Sequence changes in a nanobody against dihydroneopterin aldolase, one variant at a time

The target is dihydroneopterin aldolase from Euryhalocaulis, and the binder is a nanobody; each chain is numbered sequentially as shown.

Target sequence: MAQVSIQIQALKIVASIGVWARERTTPQPIEIDITAWLNAAPQHDKLEETASYDDIAKAAQMVADRRHHDLIETLAVDICKEVVAMGAVESAEVRVTKIPQTVNAEALTATAKL

Starting nanobody sequence: QVQLVESGGGLAQAGGSLRLSCAASGRTLSSYSVAWFRQPPGKEREFVAAGRGSGDRTYYADSVKGRFTISRDNAKNTVYLQMNSLKPEDTAVYYCAARKGNSFTLAELYDYWGQGTQVTVSS

Backbone model:
């Protein structure tokens, strides 16, 4: 039987995130990748049988907006928890990417799976 | 437009049980996710439980897992919260909320709200 997933790649949002004092007052761009594995393949081609990608994006945005997150790891975990709370989702993987403040690297990424 | 009315609240003793009902009118809940939230005295509203209209999957806050059960009767257009093994910490105003689509633990994503029902658990 088919295992079905839905993925949002590179959802771009502006979030309050990071441990530096300046990051608490200056929102910064981040990217979020979300994969949600469904409990079962849709059998009746009904919207209620799946996890709406619009709803997945709303969850990610709201989690980021509700408070400051010191760690991208925490943001990734919190988004993942919301995605698995959706009625059609059995498991999820969430990746949060930001530009590092002090490390000479292109990006920092944290991944959460539930 | 969906209108939600909670009932079944009241006074219970620790260890006791109550069943809350959330009756909907205006539209059927079959395509809606319904969640219960509660607001303890002097504290922020917190998530309790949620269920999706098209599935049997339910999600519970850790503080109520194993003690509370959300269920629904689509024929009666009603969602229930069975609360067993009640604790004084369960004292709160309980709200039901609904949204079309997937469930969330975040109150801000629910479009329709009941007026709330008081649950008081004495020691």
């Amino acid at each position: 039987m088919a295992q079905v997933s839905i993925q949002i790649q590179a959802l771009k949002i502006v979030a309050s995130i990071g441990v530096w004092a300046r990051e608490r007052t200056t929102p910064q761009p981040i990217e979020i990748d979300i994969t949600a594995w469904l409990n079962a393949a849709p059998q009746h081609d009904k919207l209620e049988e799946t996890a709406s990608y619009d709803d997945i994006a709303k969850a990610a945005q709201m989690v980021a907006d509700r408070r400051h997150h010191d760690l991208i790891e925490t943001l990734a975990v919190d988004i993942c928890k919301e995605v698995v709370a959706m009625g059609a989702v059995e498991s999820a993987e969430v990746r949060v990417t930001k530009i590092p403040q002090t490390v000479n690297a292109e990006a920092l990424t944290a991944t959460a799976k539930l | 437009q969906v209108q939600l009315v909670e009932s079944g609240g009241g006074l219970a003793q620790a260890g006791g049980s109550l069943r809350l009902s959330c009756a909907a009118s205006g539209r059927t809940l079959s395509s809606y996710s319904v969640a219960w939230f509660r607001q303890p005295p002097g504290k922020e509203r917190e998530f309790v439980a949620a269920g999706r209209g098209s599935g049997d999957r339910t999600y519970y806050a850790d503080s109520v897992k194993g003690r509370f059960t959300i269920s629904r009767d689509n024929a009666k257009n009603t969602v229930y919260l069975q609360m067993n093994s009640l604790k004084p910490e369960d004292t709160a105003v309980y709200y039901c909320a609904a949204r079309k689509g997937n469930s969330f633990t975040l109150a801000e994503l629910y479009d329709y709200w009941g007026q709330g029902t008081q649950v008081t658990v004495s020691s």

Nothing here was measured: the structures are computed, and the effect of each sequence change was read from how favorably a structure prediction model judged the interface.

The first variant carried Arg57His, in CDR2 of the nanobody. It is predicted to bind more tightly than the starting design, so His57 was carried forward into the baseline. Arg57 had rested against the target's Gly87; His57 touched both Gly87 and Ala88, and the binder's Tyr59 additionally reached the target's Val84. A flatter aromatic ring may suit this small-residue loop, at least in this sequence background.

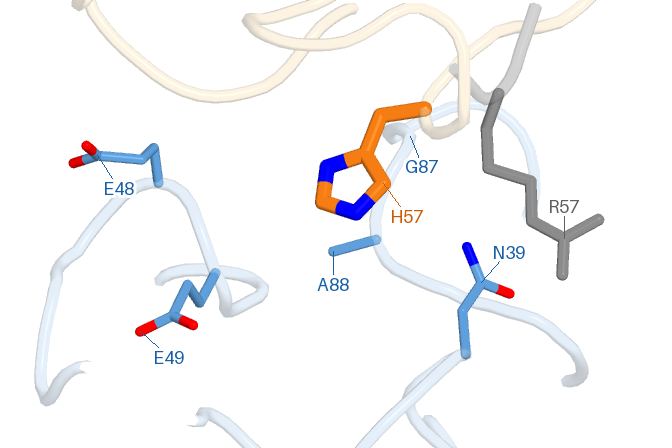
Arg57His, with the old side chain in gray, the new one in orange and target residues in blue, including Glu48, Gly87 and Ala88. Here and below, any dashes link polar atoms that lie close in one sampled model; the text follows the consensus of the predictions, so the two can differ.

The next variant combined Arg99Gly/Leu109Glu, both in CDR3. Predicted affinity decreases sharply, and the baseline was kept. Arg99 had formed a salt bridge with the target's Asp55, although it also lay near the like-charged Lys58, while Leu109 had covered Lys58 and Met62. The model could no longer place the variant with confidence, so its new contacts cannot be read. Losing the charge pairing with Asp55 is a plausible contributor, but the two replacements were not separated.

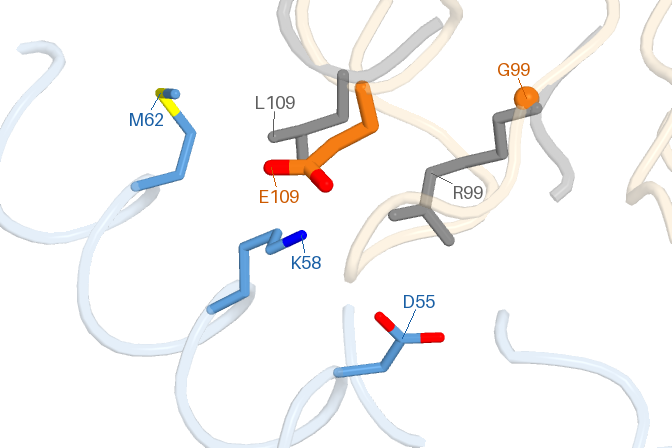
Arg99Gly/Leu109Glu laid onto the earlier design's pose, near the target's Asp55, Lys58 and Met62.

Asp56Gly was then tried alone in CDR2. It is predicted to be neutral, and was not carried forward. Neither Asp56 nor Gly56 made lasting contact with the target, which fits the small effect. The one recorded loss was elsewhere: the side chain of the binder's Asn102 no longer hydrogen-bonded to the backbone of the target's Thr50.

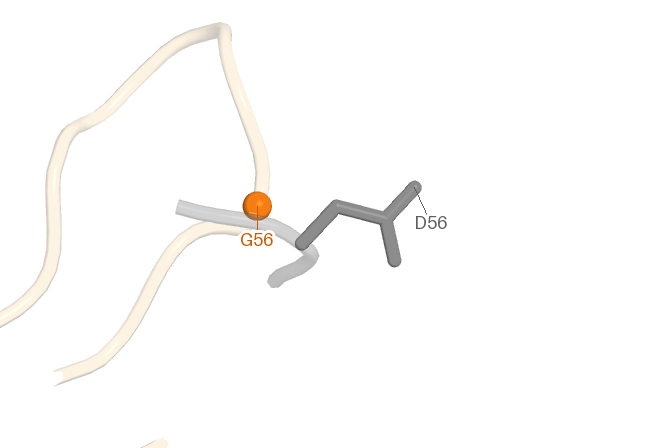
Asp56Gly, at a position with no target residue close enough to be drawn.

Asn102Asp came next, in CDR3. This variant is predicted to bind more weakly than the baseline, which therefore kept Asn102. The Asn102 side chain had hydrogen-bonded to the backbone of the target's Thr50, Ser52 and Met86, and its own backbone had bonded to Asp55. Asp102 still touched Met86, but its side chain bonded only to the backbone of Gly87. With His57 present, this smaller set of polar contacts probably explains the decline, despite a few added contacts from neighboring binder residues.

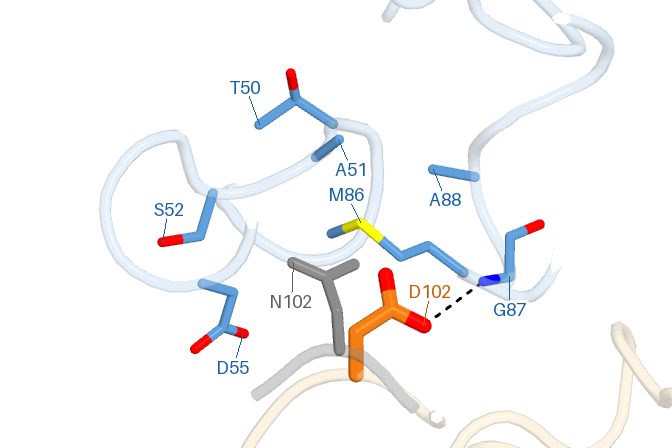
Asn102Asp, near the target's Thr50, Asp55, Met86 and Gly87.

Another variant brought together Tyr59Leu/Arg99Gln/Leu106Met, the first in CDR2 and the others in CDR3. It is predicted to be strongly deleterious, and none of the three was kept. In the baseline, Tyr59 covered the target's Val84 and Ala85, Arg99 paired with Asp55, and Leu106 sat against Met62, Arg66 and Glu82. The variant had no dependable predicted pose. Glutamine is uncharged and cannot replace the salt bridge, which may have contributed, but the separate effects remain unknown.

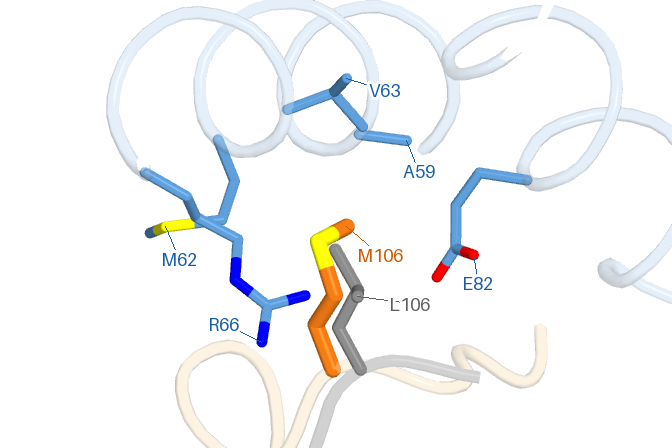
Leu106Met, near the target's Met62, Arg66 and Glu82.

Ser103Ala/Thr105Tyr changed two CDR3 positions at once. Predicted affinity is much lower, and the baseline stayed as it was. The Ser103 side chain had hydrogen-bonded to the backbone of the target's Ala85, while Thr105 had bonded to Glu82 through both its backbone and its side chain. Alanine cannot make the serine's side-chain hydrogen bond, a likely cost. The model gave no reliable placement for the variant, however, so the role of the bulky Tyr105 is unresolved.

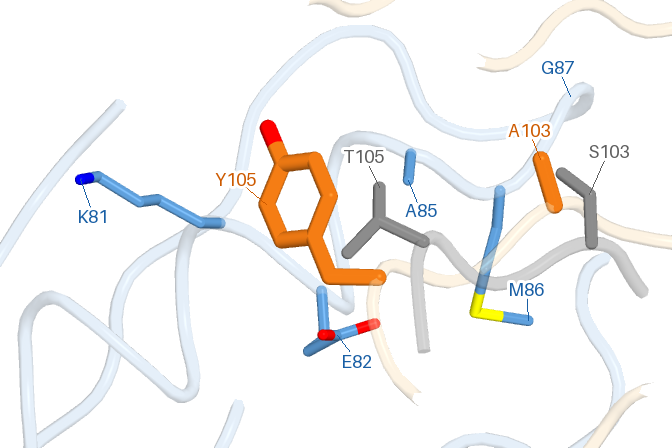
Ser103Ala/Thr105Tyr, near the target's Glu82, Ala85 and Met86.

The next trio was Arg52Ser/Tyr59Phe/Phe104His, with two changes in CDR2 and one in CDR3. This variant is predicted to bind far worse than the baseline, which was retained. Arg52 had lain against the target's Glu48, Tyr59 against Val84 and Ala85, and Phe104 against Asp55, Ala59 and Glu82. The new arrangement was too uncertain to interpret. Shortening Arg52 and making Phe104 more polar could both weaken contact, but this variant cannot divide the loss among its replacements.

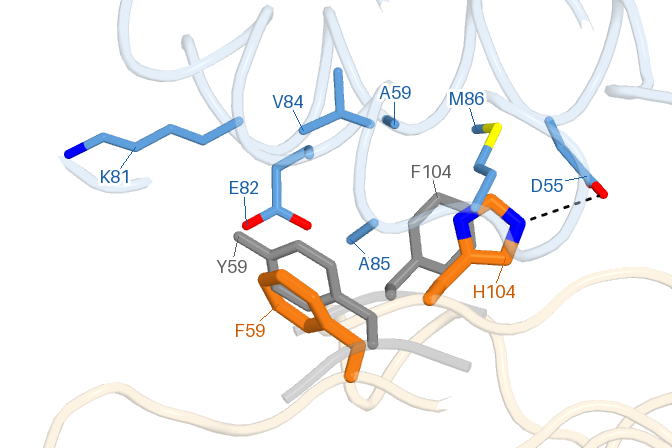
Tyr59Phe/Phe104His, near the target's Asp55, Ala59, Val84 and Ala85.

Arg99Tyr tested that CDR3 position by itself. It is predicted to be strongly deleterious, so Arg99 remained. Here the large loss belongs to a single replacement. Arg99 had formed a salt bridge with the target's Asp55, and tyrosine, neutral under ordinary conditions, cannot replace that charge pairing. This is the likeliest reason, although the variant's own pose was not predicted confidently.

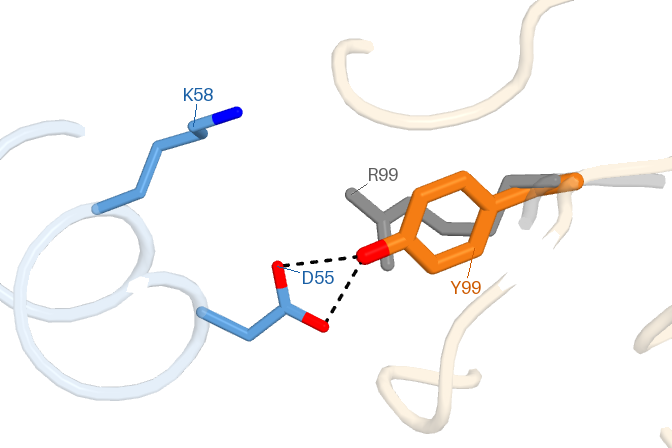
Arg99Tyr, near the target's Asp55 and Lys58.

The following variant joined Asp56Gly/His57Arg/Asn102Asp. Predicted affinity increases relative to the baseline, and all three replacements were carried forward. Position 57 thus returned to its starting arginine. Gly56 made only slight contact with the target's Asn39 and Gly87, while the backbone of Arg57 hydrogen-bonded with that of Gly87. The backbone of Asp102 bonded to Asp55, and its side chain bonded to the backbone of Gly87 and Ala88. The binder's Arg52 shifted from Glu48 toward Gly87 and Ala88. The added polar contacts with this loop may account for the gain. Asp56Gly and Asn102Asp had not helped alone, so the benefit may depend on the combination or on Arg57.

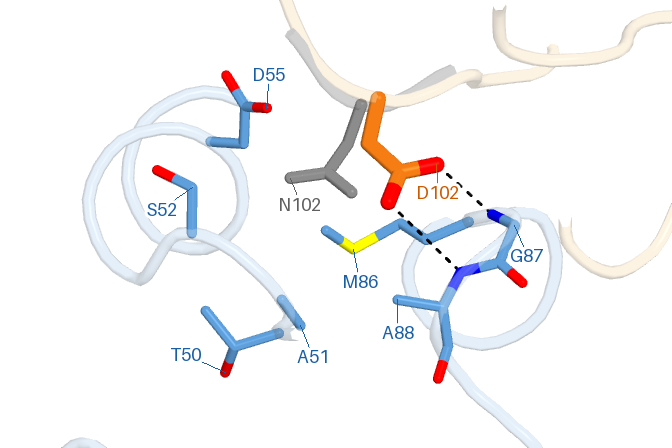
Asn102Asp, near the target's Asp55, Met86, Gly87 and Ala88.

Arg52Thr followed, in CDR2. This variant is predicted to bind much more weakly, and Arg52 was kept. The arginine's side chain had hydrogen-bonded to the backbone of the target's Glu48 and lain against Gly87 and Ala88. The shorter Thr52 made only marginal contact with Gly87. Its lack of reach probably explains the loss, which new contacts from the binder's Arg57 and Asp102 to Gly87 did not offset.

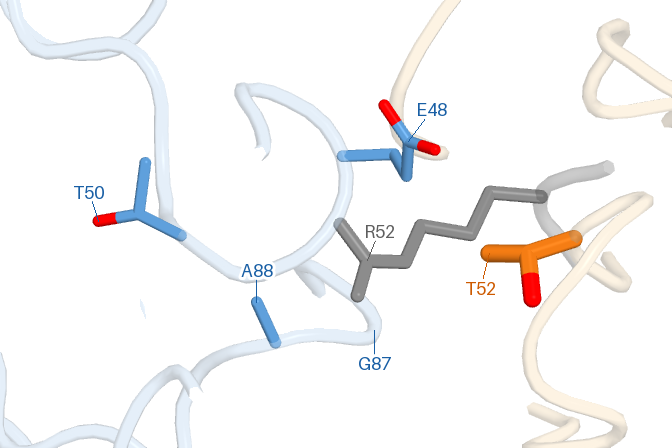
Arg52Thr, near the target's Glu48, Gly87 and Ala88.

Arg57Tyr returned an aromatic side chain to position 57. It is predicted to bind worse than the baseline, so Arg57 stayed. Tyr57 lay against the target's Gly87 and Ala88, but the backbone hydrogen bond with Gly87 disappeared. The binder's Asp102 also lost its side-chain bonds to the backbone of Gly87 and Ala88, and sat near the like-charged Asp55. In this background, the added ring contact apparently did not repay the lost polar contacts.

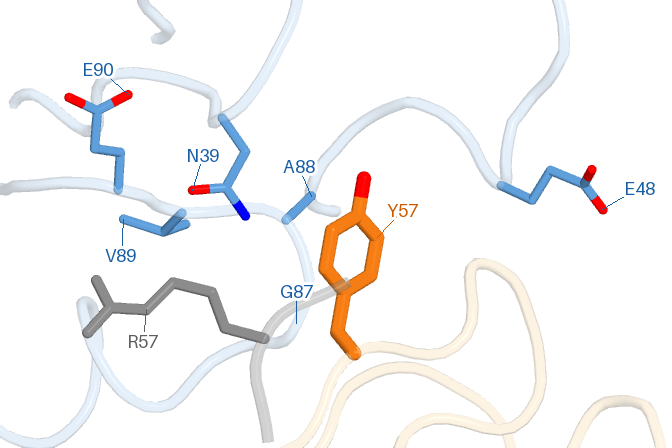
Arg57Tyr, near the target's Gly87 and Ala88.

Arg52Lys/Gly56Tyr paired two CDR2 replacements. Predicted affinity decreases greatly, and neither was adopted. Lys52 kept the positive charge but made only a weak contact with the target's Glu48, losing the hydrogen bond there and the contacts with Gly87 and Ala88. Tyr56 found no stable target contact. Lysine's differently shaped end group may not replace arginine here, though the accompanying tyrosine leaves that uncertain.

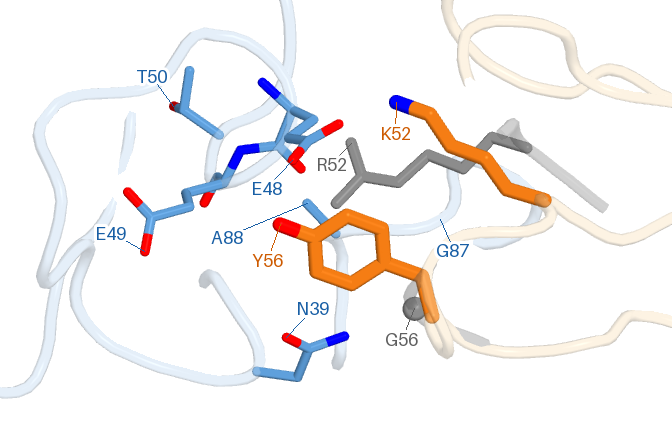
Arg52Lys/Gly56Tyr, near the target's Glu48, Gly87 and Ala88.

Leu106Lys was tested alone in CDR3. It is predicted to be deleterious, and the baseline kept Leu106. Leucine had covered the target's Met62, Val63, Arg66 and Glu82. Lys106 gained a salt bridge with Glu82 but lost Val63 and placed its charge close to the like-charged Arg66. That repulsion, together with a less greasy side chain beside Met62, probably outweighed the new pairing.

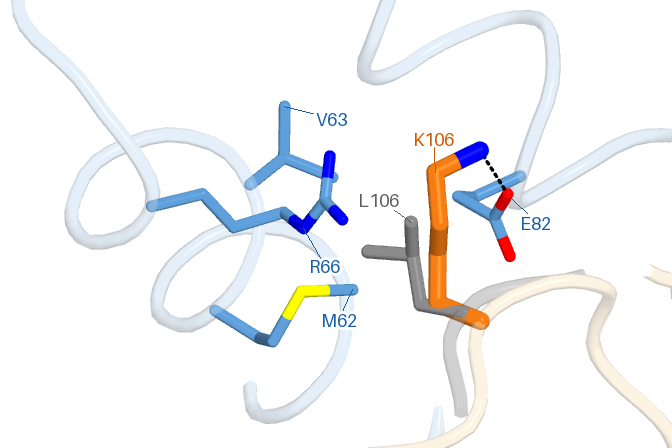
Leu106Lys, near the target's Met62, Val63, Arg66 and Glu82.

Arg52Ala cut the CDR2 side chain short. The variant is predicted to bind far more weakly, and Arg52 remained. Ala52 kept only a faint contact with the target's Gly87, with no hydrogen bond to Glu48. The binder's Asp102 also lost its backbone bond to Asp55, and Glu108 its salt bridge with Arg66. Removing the long polar side chain is the probable cause.

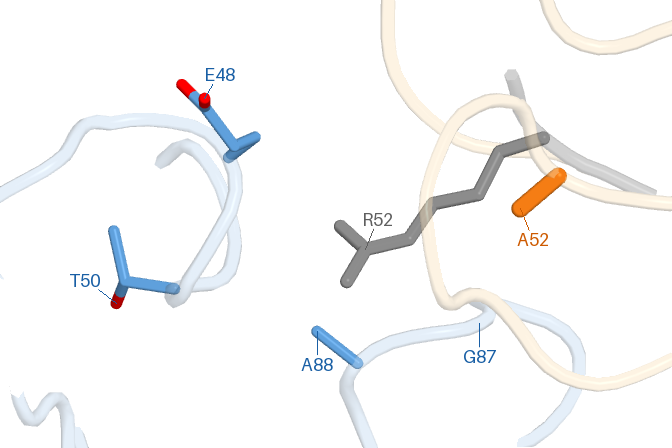
Arg52Ala, near the target's Glu48, Gly87 and Ala88.

Ser103Ile/Phe104Glu/Leu106Val altered three CDR3 positions. Predicted affinity is much lower than the baseline's, and none was carried forward. Ser103 had bonded to the backbone of the target's Ala85; Phe104 had covered Asp55, Ala59, Glu82 and Met86; Leu106 had covered Met62, Val63, Arg66 and Glu82. The model offered no trustworthy pose for the variant. Placing negative Glu104 near Asp55 and Glu82 would be expected to cause repulsion, but its share of the loss cannot be isolated.

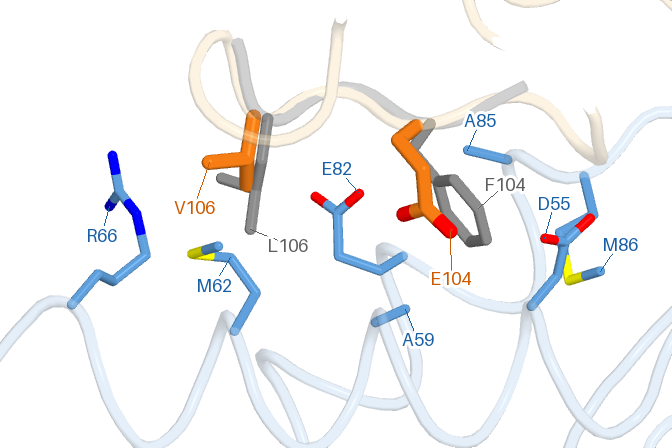
Phe104Glu/Leu106Val laid onto the earlier design's pose, near the target's Asp55, Ala59, Met62 and Glu82.

Arg52Ser was next tested without companions. It is predicted to be strongly deleterious, leaving the baseline unchanged. Ser52 is polar, but it made only a slight contact with the target's Gly87 and no hydrogen bond to Glu48. The backbone bonds from the binder's Arg57 to Gly87 and from Asp102 to Asp55 were also lost. Polarity without arginine's length appears insufficient.

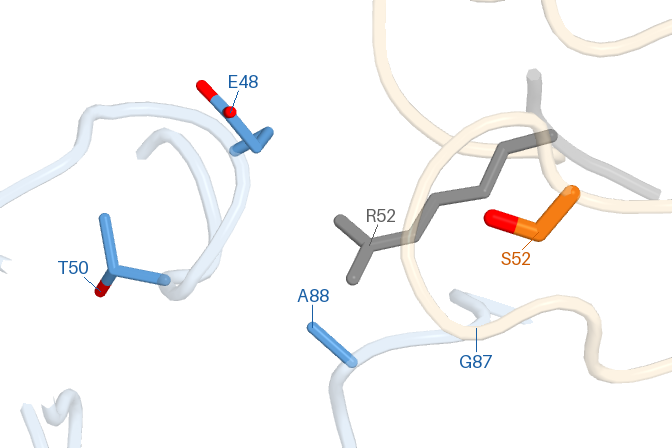
Arg52Ser, near the target's Glu48, Gly87 and Ala88.

Thr105Ile/Leu109Phe changed two CDR3 positions together. This variant is predicted to bind better than the baseline, and both replacements were carried forward. Ile105 lost threonine's side-chain hydrogen bond to the target's Glu82 but kept the backbone bond, and covered Lys81, Glu82 and Ala85. Phe109 retained contact with Ala59 and Met62 and added Lys58. Greater nonpolar coverage is a reasonable explanation, though the pair was not split.

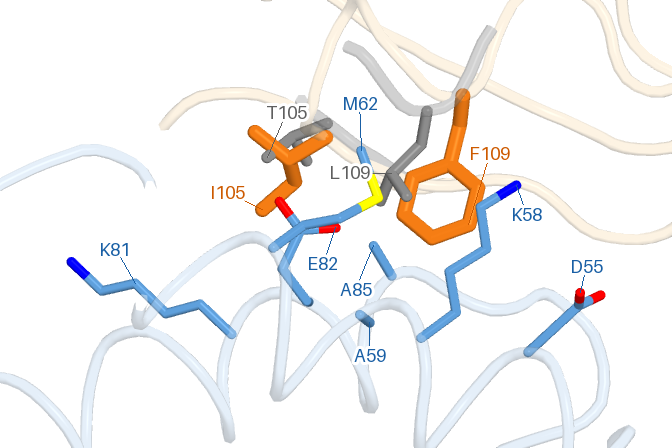
Thr105Ile/Leu109Phe, near the target's Lys58, Met62, Lys81, Glu82 and Ala85.

Asp102Ser/Ser103Arg was the last variant. Predicted affinity falls sharply, and the baseline was kept. Ser102 bonded to the target's Asp55 but lost the side-chain bonds to the backbone of Gly87 and Ala88. Arg103 preserved the bond to the backbone of Ala85 and touched Ala85, Met86 and Gly87. Meanwhile, the binder's Arg52 lost Gly87 and Ala88. The bulkier Arg103 may have disturbed this crowded region, but the contacts do not show which replacement mattered more.

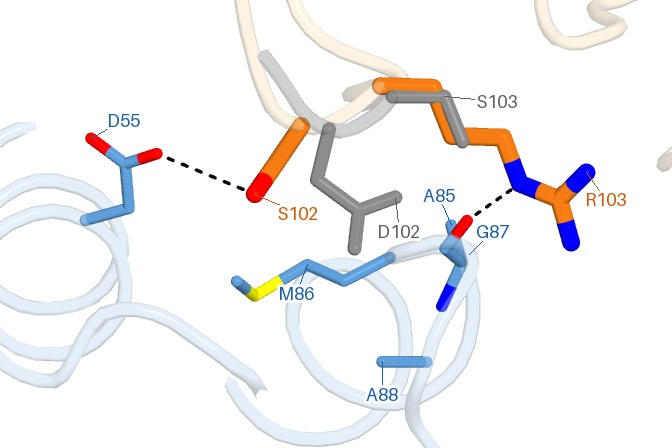
Asp102Ser/Ser103Arg, near the target's Asp55, Ala85, Met86 and Gly87.

The overall best is therefore the variant that introduced Ile105 and Phe109. Relative to the starting design it carries Asp56Gly/Asn102Asp/Thr105Ile/Leu109Phe, with Arg57 restored, and it is predicted to bind much more tightly.

Final nanobody sequence: QVQLVESGGGLAQAGGSLRLSCAASGRTLSSYSVAWFRQPPGKEREFVAAGRGSGGRTYYADSVKGRFTISRDNAKNTVYLQMNSLKPEDTAVYYCAARKGDSFILAEFYDYWGQGTQVTVSS

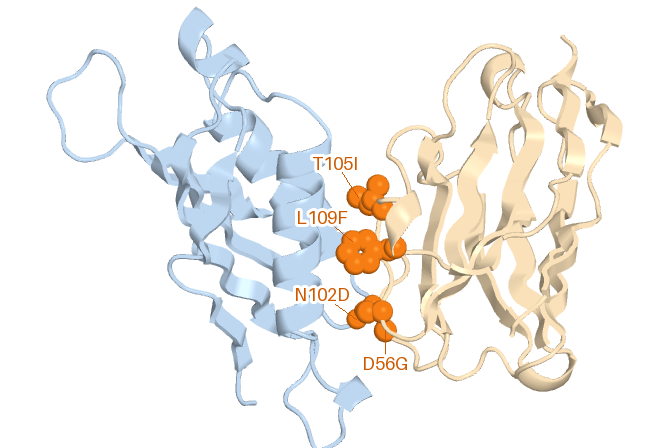
The whole final complex, with the target in pale blue, the binder in pale orange and the side chains that differ from the start as orange spheres.

For this target, the predictions favor two arginines above all. Position 52 needs arginine's reach to the backbone of Glu48 and to Gly87 and Ala88: threonine, alanine and serine each brought a large predicted loss alone, and lysine did so alongside Gly56Tyr. Position 99 needs a positive charge to pair with Asp55; tyrosine failed there alone, and glycine and glutamine failed in combinations.

Position 106 favors a nonpolar side chain against Met62, and leucine is the best supported: lysine was worse alone, while methionine and valine appeared only in combinations that fared badly. Larger nonpolar side chains at 105 and 109, here isoleucine and phenylalanine, are favored as a pair over threonine and leucine. Tyr105 and Glu109 appeared in much weaker variants, but never alone.

Keeping Ser103, Phe104 and Tyr59 is the cautious choice, since every variant that changed them lost heavily, always with other replacements present. Positions 57 and 102 depend on their surroundings. His57 helped early, yet Arg57 served the later design better than Tyr57; Asp102 was worse beside His57 but belonged to a favorable trio with Gly56 and Arg57. Position 56 tolerates glycine. What the predictions advise against is shortening Arg52, removing the charge of Arg99, or placing a charge at 106.